# Fitting a minibinder to gibberellin 3-beta-dioxygenase 3

A protein surface that combines a β-strand edge with hydrophobic side chains poses a twofold chemical problem. A binder must line up its backbone to make hydrogen bonds, and it must cover the greasy residues without burying unpaired polar groups. Here the surface belongs to the Fe2OG dioxygenase domain of gibberellin 3-beta-dioxygenase 3 from Arabidopsis thaliana, and the binder is a 65-residue miniprotein.

Target sequence: SIQSFLQLNSYPVCPDPHLAMGLAPHTDSSLLTILYQGNIPGLEIESPQEEGSRWIGVEPIEGSLVVIMGDLSHIISNGQFRSTMHRAVVNKTHHRVSAAYFAGP

Starting binder: MTKIEKYKEIIKKLRELLKLAKEEGAIRYIWQDDDGNIIVVVVDMKKFSSKIIKKFKKLIKSASK

Co-folded model of the target and the binder:
């Protein structure tokens, strides 16, 4: 399908990571997103809180894939598979690459 | 079959697959909100049985048409 596709992401090192964002906060419009992020931290998931949002890092684990719930899964499951804001941050020391497969319409 | 019906079936299969993967120790982490809704799942490909691999491939193929 034209809607299912593989996206390769590259986040070069950034001298001032607090002044830049690798990928701004968003949700995925997919059914599921299958992410291979390697061993460099950068993926963060928003955790809502009473006084704002907290961003929690998804620990890189060798040999692992990250399955992110997309908007379509959220809608079809009435939120039981919850689509949540996430972002990619840059860092001062390591070039980070990831591969994301967006499954769905 | 409508696309909505197809996606409902895929979600049902995903739920079954996650249960099986958890039982077989292939889940490294499930992040859930306070109501128990699933946000992110981290799976360990090294722990995938051939049964889980087969089911995962079918689910992805169905989602992709």
């Amino acid at each position: 399908s034209i809607q299912s596709f593989l996206q390769l992401n590259s986040y070069p090192v950034c001298p001032d990571p607090h002044l830049a964002m690798g990928l701004a906060p968003h949700t995925d419009s997919s059914l599921l997103t299958i992410l291979y992020q390697g061993n460099i931290p950068g993926l963060e998931i928003e955790s809502p809180q009473e006084e704002g949002s907290r961003w929690i890092g998804v620990e890189p684990i060798e040999g692992s894939l990250v399955v992110i719930m997309g908007d379509l899964s959220h809608i079809i499951s009435n939120g039981q598979f919850r689509s949540t804001m996430h972002r990619a941050v840059v860092n001062k020391t390591h070039h980070r690459v990831s591969a994301a497969y967006f499954a769905g319409p | 079959m409508t696309k909505i019906e197809k996606y409902k079936e895929i979600i049902k299969k995903l739920r079954e697959l996650l249960k099986l993967a958890k039982e077989e120790g292939a889940i490294r982490y499930i992040w859930q909100d306070d109501d128990g809704n699933i946000i992110v799942v981290v799976v360990d490909m090294k722990k995938f049985s051939s049964k889980i691999i087969k089911k995962f491939k079918k689910l992805i193929k169905s989602a992709s048409k």

Nothing here has been tested at the bench: the structures and all changes in binding are computed.

In the starting model, the binder's first helix lies against target L31, I76 and F81. Its second strand forms backbone hydrogen bonds with target L65, V67, Q80 and R82, and its second helix reaches target I34 and Y101. Each step makes two mutations in the current lead, the best binder so far, and is compared with that lead.

## Step 1: D44N and K65Q

Together, D44N and K65Q are predicted to be beneficial. Each swaps a charged side chain for a neutral amide. Binder position 44, on the second strand, only grazes target G63 and S64 as aspartate, and just G63 as asparagine. Position 65, at the C-terminus, makes no lasting contact in either form.

Elsewhere, binder R28 gains hydrogen bonds to target S64 and the backbone of E62, while binder I10 loses touch with target L31. Removing a negative charge near target E62 may help, but neither mutation is tested alone. Both are carried forward.

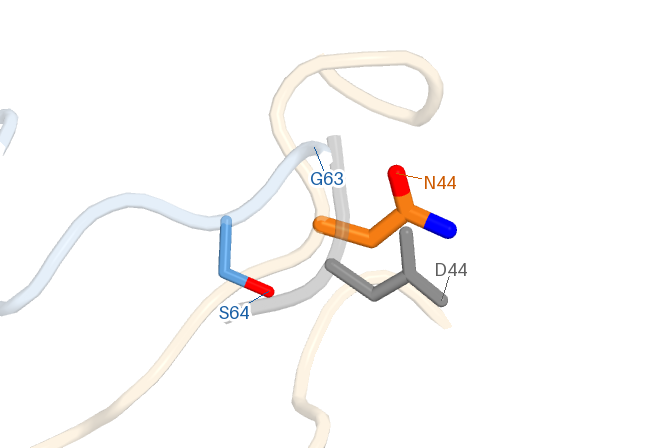
D44N beside target G63 and S64, with the old side chain in gray, the new one in orange and target residues in blue. Dashes in these pictures mark polar contacts in a single prediction; the description keeps to bonds found in a majority of the models.

## Step 2: I11L and V43I

The calculation finds I11L with V43I neutral. In the first helix, binder I11 touches target I76, S77 and F81; leucine trades S77 for L31 and S73. On the second strand, isoleucine at 43 keeps the backbone pairing with target L65 and adds a backbone hydrogen bond to target S64, but loses valine's side-chain contacts with L65 and V67. These conservative swaps seem only to redistribute contacts, and the current lead stays.

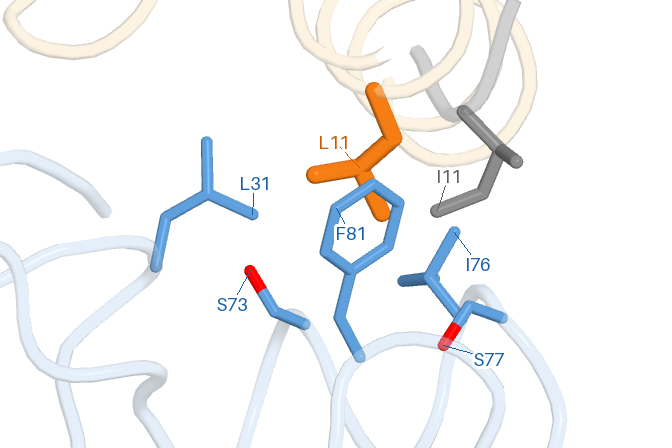
I11L among target L31, S73, I76, S77 and F81.

## Step 3: Q32T and I39A

Predicted binding is essentially unchanged by Q32T and I39A. Binder position 32, on the first strand, has no steady partner before or after. On the second strand, alanine at 39 gives up isoleucine's contact with target R82 but still touches T84 and pairs with the backbone of M69. The backbone may matter more here than side-chain bulk. Neither mutation is kept.

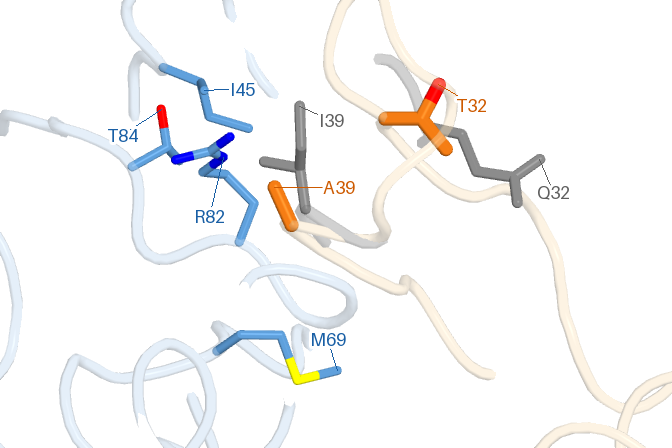
I39A and Q32T, shown with target I45, M69, R82 and T84.

## Step 4: V41A and S64N

V41A and S64N are computed to be strongly unfavorable. Binder position 41 retains its backbone pairing with target V67. At the end of the second helix, binder S64 only brushes target P105, whereas asparagine touches target A103 and hydrogen-bonds to Y101 and the backbone of G104. Meanwhile, binder R28 loses its hydrogen bonds to target E62 and S64.

New contacts at one spot do not guarantee a better complex. Alanine favors β-structure less than valine and might loosen the pairing strand, though the two mutations cannot be separated.

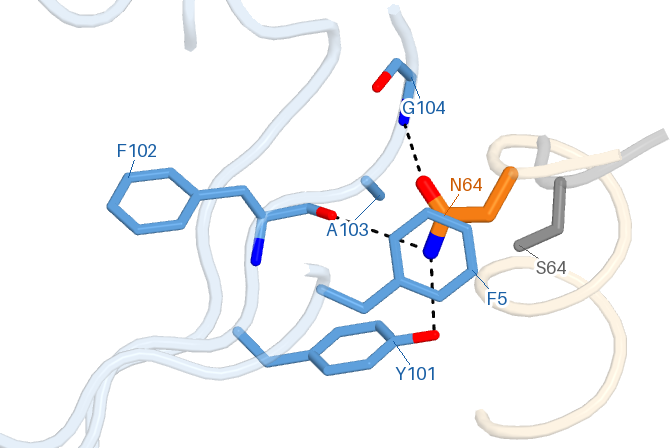
S64N near target F5, Y101, F102, A103 and G104, with the old binder superimposed on the new pose.

## Step 5: M45D and L59S

With M45D and L59S, predicted binding is much weaker. Binder M45, in the loop after the second strand, touches target Y36, G63 and L65. Aspartate loses Y36 and brings a charge next to the hydrophobic L65, although the backbone bond to G63 survives. In the second helix, serine at 59 loses leucine's contact with target L31. Both mutations put polar groups where nonpolar ones covered the target, a plausible source of the penalty.

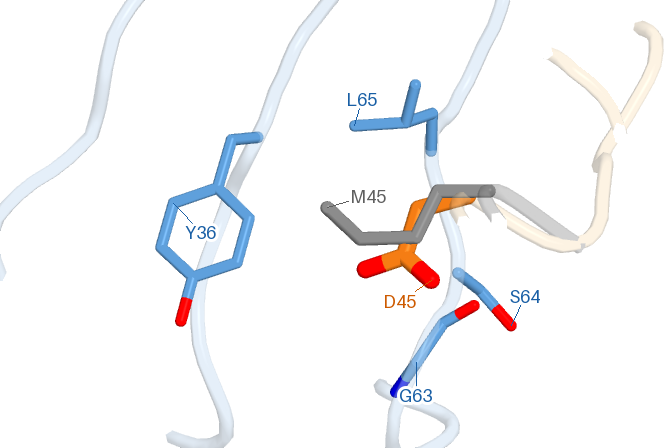
M45D with target Y36, G63, S64 and L65.

## Step 6: R15H and D33E

The pair R15H and D33E is predicted to be highly deleterious, and the model cannot place the variant reliably. In the current lead, R15 on the first helix hydrogen-bonds to target Q80 and lies against F81, while D33 on the first strand forms a salt bridge with target R82. Histidine is shorter than arginine and mostly uncharged; glutamate keeps aspartate's charge but extends it. Either could upset the local geometry.

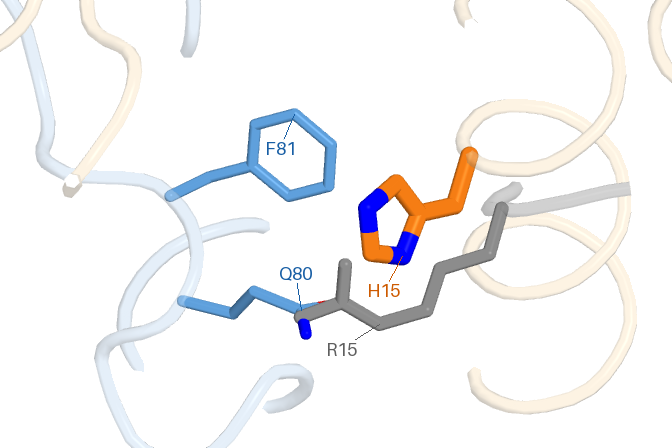
R15H next to target Q80 and F81.

## Step 7: I11D and I39V

I11D combined with I39V is heavily disfavored by the calculation, with no trustworthy binding mode. Binder I11 had been nestled against target I76, S77 and F81, where a carboxylate would be costly to strip of water. Binder I39 had touched target R82 and T84. Since even alanine was tolerated at 39 in step 3, the aspartate at 11 is the likelier cause.

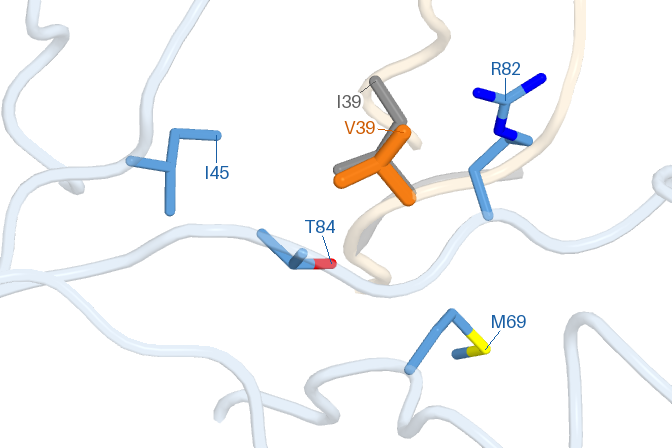
I39V alongside target I45, M69, R82 and T84.

## Step 8: R15P and R28Y

Predicted binding is far weaker with R15P and R28Y, and the placement of the binder becomes uncertain. Proline lacks a backbone NH and could distort the first helix where binder R15 meets target Q80 and F81. On the first strand, tyrosine may be unable to reproduce the way binder R28 lies against target I61 while bonding to E62 and S64. Both explanations remain conjecture.

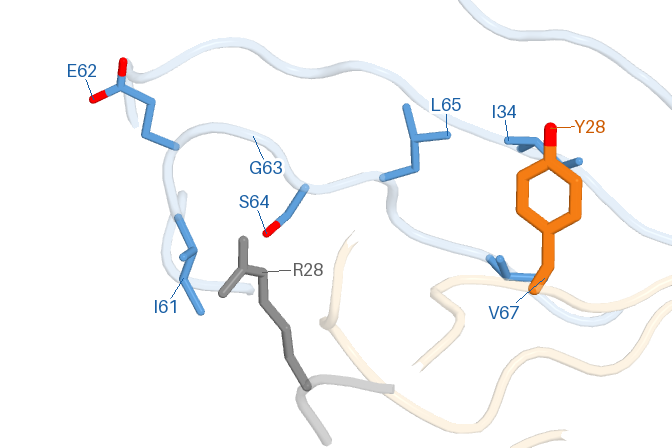
R28Y overlaid on the earlier design's pose, with target I34, I61, E62, G63, S64, L65 and V67.

## Step 9: L14A and N37I

L14A and N37I are computed to be very unfavorable, leaving no dependable model of the complex. In the current lead, L14 on the first helix covers target L32 and F81, and N37 at the start of the second strand rests against target G79 and Q80. Alanine could leave a hollow in the hydrophobic patch, while branched, nonpolar isoleucine may fit the polar loop poorly.

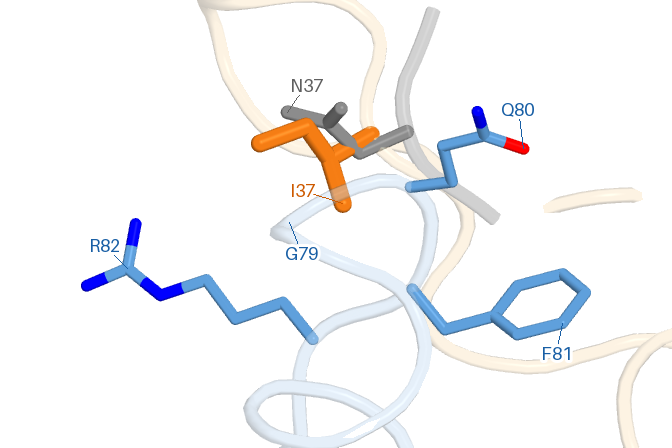
N37I beside target G79, Q80, F81 and R82.

## Step 10: D33Y and N37D

The calculation disfavors D33Y with N37D. Tyrosine at binder position 33 touches target P48 and R82 but cannot form the old salt bridge. Aspartate at 37 takes over the pairing with R82 and stays against target G79 and Q80. Binder R28 also loses its hydrogen bonds to target E62 and S64. A salt bridge to R82 is apparently not enough in itself; the position supplying it may matter.

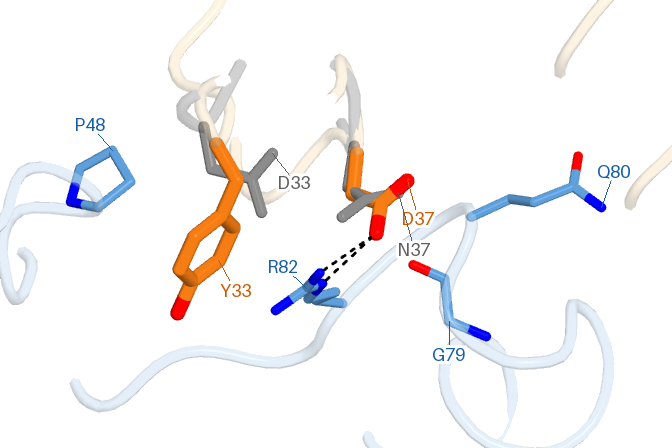
N37D and D33Y with target P48, G79, Q80 and R82.

## Step 11: I11L and R28D

Predicted binding is stronger with I11L and R28D. Binder L11 keeps isoleucine's contacts with target I76, S77 and F81 and adds L31 and S73. Binder D28 still touches target I61 and hydrogen-bonds to S64, giving up arginine's bond to the E62 backbone. Elsewhere, binder L14 shifts from target L32 to M69, and binder N37 gains a hydrogen bond to the backbone of target Q80.

Fuller coverage of the hydrophobic patch may contribute. However, I11L was part of a neutral pair in step 2, so the gain may depend on R28D or on the combination. Both mutations enter the current lead.

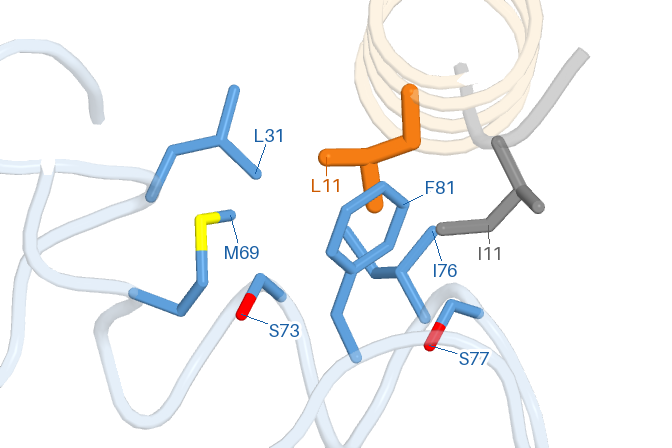
I11L among target L31, M69, S73, I76, S77 and F81.

## Step 12: D34K and V43I

D34K with V43I is predicted to be neutral. Binder position 34, in the loop between the strands, skims target Q49 as aspartate, and P48 as well as lysine, so the charge reversal is peripheral. Isoleucine at 43 this time keeps the contacts with target L65 and V67 and again adds a backbone bond to target S64. The current lead is unchanged.

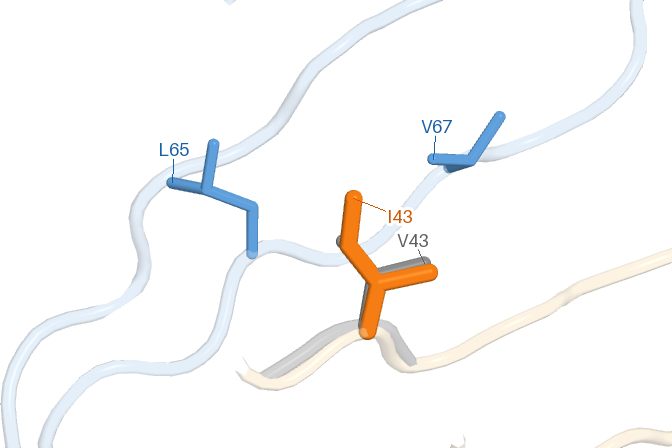
V43I against target L65 and V67.

## Step 13: D33N and K46E

D33N and K46E are predicted to be deleterious. Asparagine resembles aspartate in shape but has no charge, and binder position 33 goes from a salt bridge with target R82 to a glancing contact. Binder N37 also loses its hold on the target's Q80 backbone and F81. Loop position 46 touches target G63 either way, although glutamate might be repelled by nearby E62. Every variant lacking D33 has fared worse, which suggests a role for it, but each carries a second mutation.

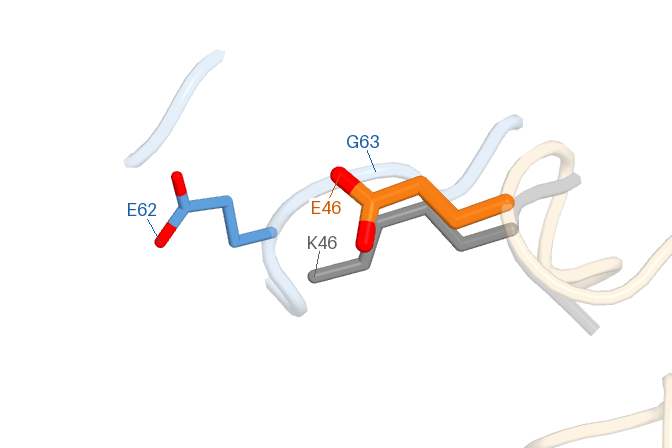
K46E near target E62 and G63.

## Step 14: K8I and L59W

The calculation strongly disfavors K8I and L59W. In the first helix, binder position 8 touches target I76 as either lysine or isoleucine. In the second, tryptophan at 59 settles against target L32, which leucine only grazed. Binder L11, D28 and V43 lose their contacts with target S77, S64 and V67, respectively. The large ring may nudge the binder out of position, but these changes do not clearly account for so large a penalty.

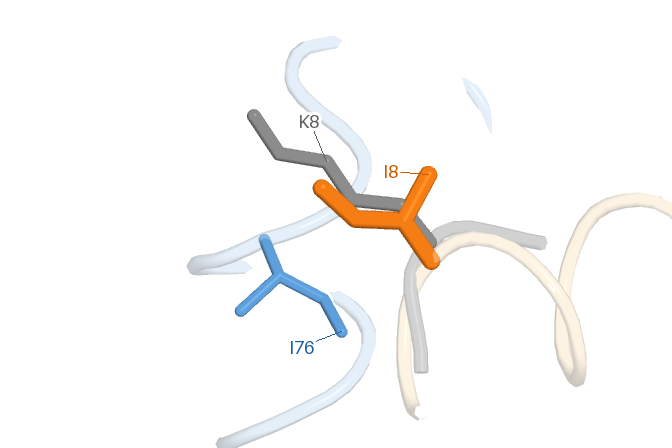
K8I next to target I76.

## Step 15: V43W and F56Y

Predicted binding is weaker after V43W and F56Y. Tryptophan at binder position 43 keeps the backbone pairing with target L65, but its side chain touches only V67. From the second helix, tyrosine at 56 now contacts L65, which phenylalanine had merely brushed along with target I34 and V67. Binder D28 loses its bond to target S64. Enlarging two residues that face the same patch may crowd it.

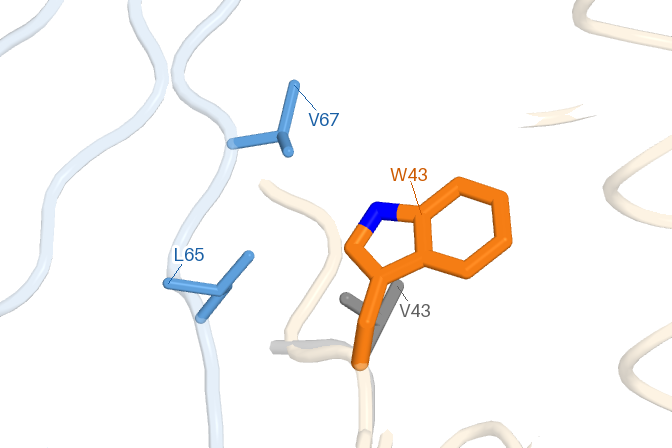
V43W with target L65 and V67.

## Step 16: I38W and V40F

I38W and V40F, both on the second strand, are computed to be unfavorable. Binder W38 preserves the backbone bonds to target Q80 and R82 and the contact with F81. Binder F40 stays against target I45 but exchanges I68 for V58. Binder L11, L14 and D28 lose their contacts with target S77, M69 and S64, respectively, hinting that the aromatic rings disturb the fit beyond their own sites. The current lead is retained.

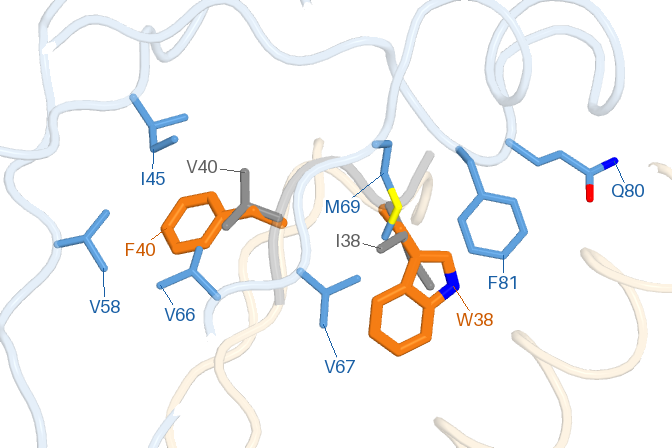
I38W and V40F with target I45, V58, V66, V67, M69, Q80 and F81.

## The resulting binder

The best design overall comes from step 11 and carries I11L, R28D, D44N and K65Q. Its interface is modelled with confidence, and its predicted binding is stronger than that of the starting binder.

Final sequence: MTKIEKYKEILKKLRELLKLAKEEGAIDYIWQDDDGNIIVVVVNMKKFSSKIIKKFKKLIKSASQ

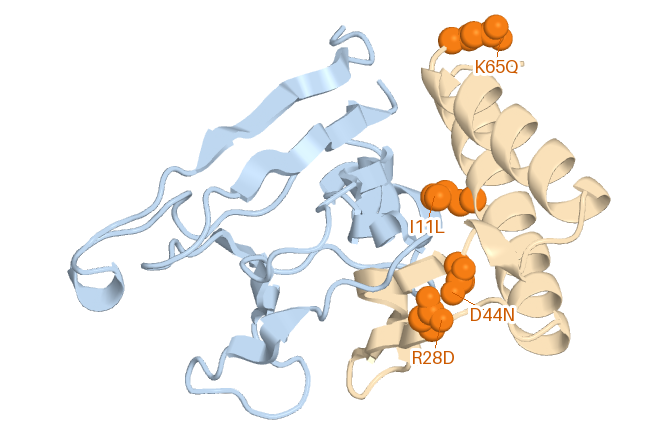
The final complex, with the target in pale blue, the binder in pale orange and the side chains that differ from the start as orange spheres.

## What this target wants from a binder

Because mutations came in pairs, preferences at single positions are inferences. The predictions favor a central strand, binder residues 38 to 43, whose backbone pairs with target L65, V67, M69, Q80 and R82. Compact β-branched side chains suit it, with room for alanine at 39 and isoleucine at 43.

They also favor nonpolar cover on both sides. Binder Y7, L11 and L14 shield the patch formed by target L31, M69, I76 and F81, with binder R15 also against F81. Binder W31 covers target I45, I56 and V58, binder M45 meets target L65, and binder I60 meets target I34 and Y101. Among polar contacts, the favored arrangement has binder D33 paired with target R82, binder N37 at the target's Q80 loop, and a hydrogen-bonding residue at binder position 28 facing target S64.

The calculations argue against charges on the hydrophobic patches, proline in the first helix, trimming L14 or V41, and replacing D33. They also disfavor variants with large aromatics at 38, 40, 43 or 59. Across these models, a close fit around the paired strand appears to count for more than added bulk.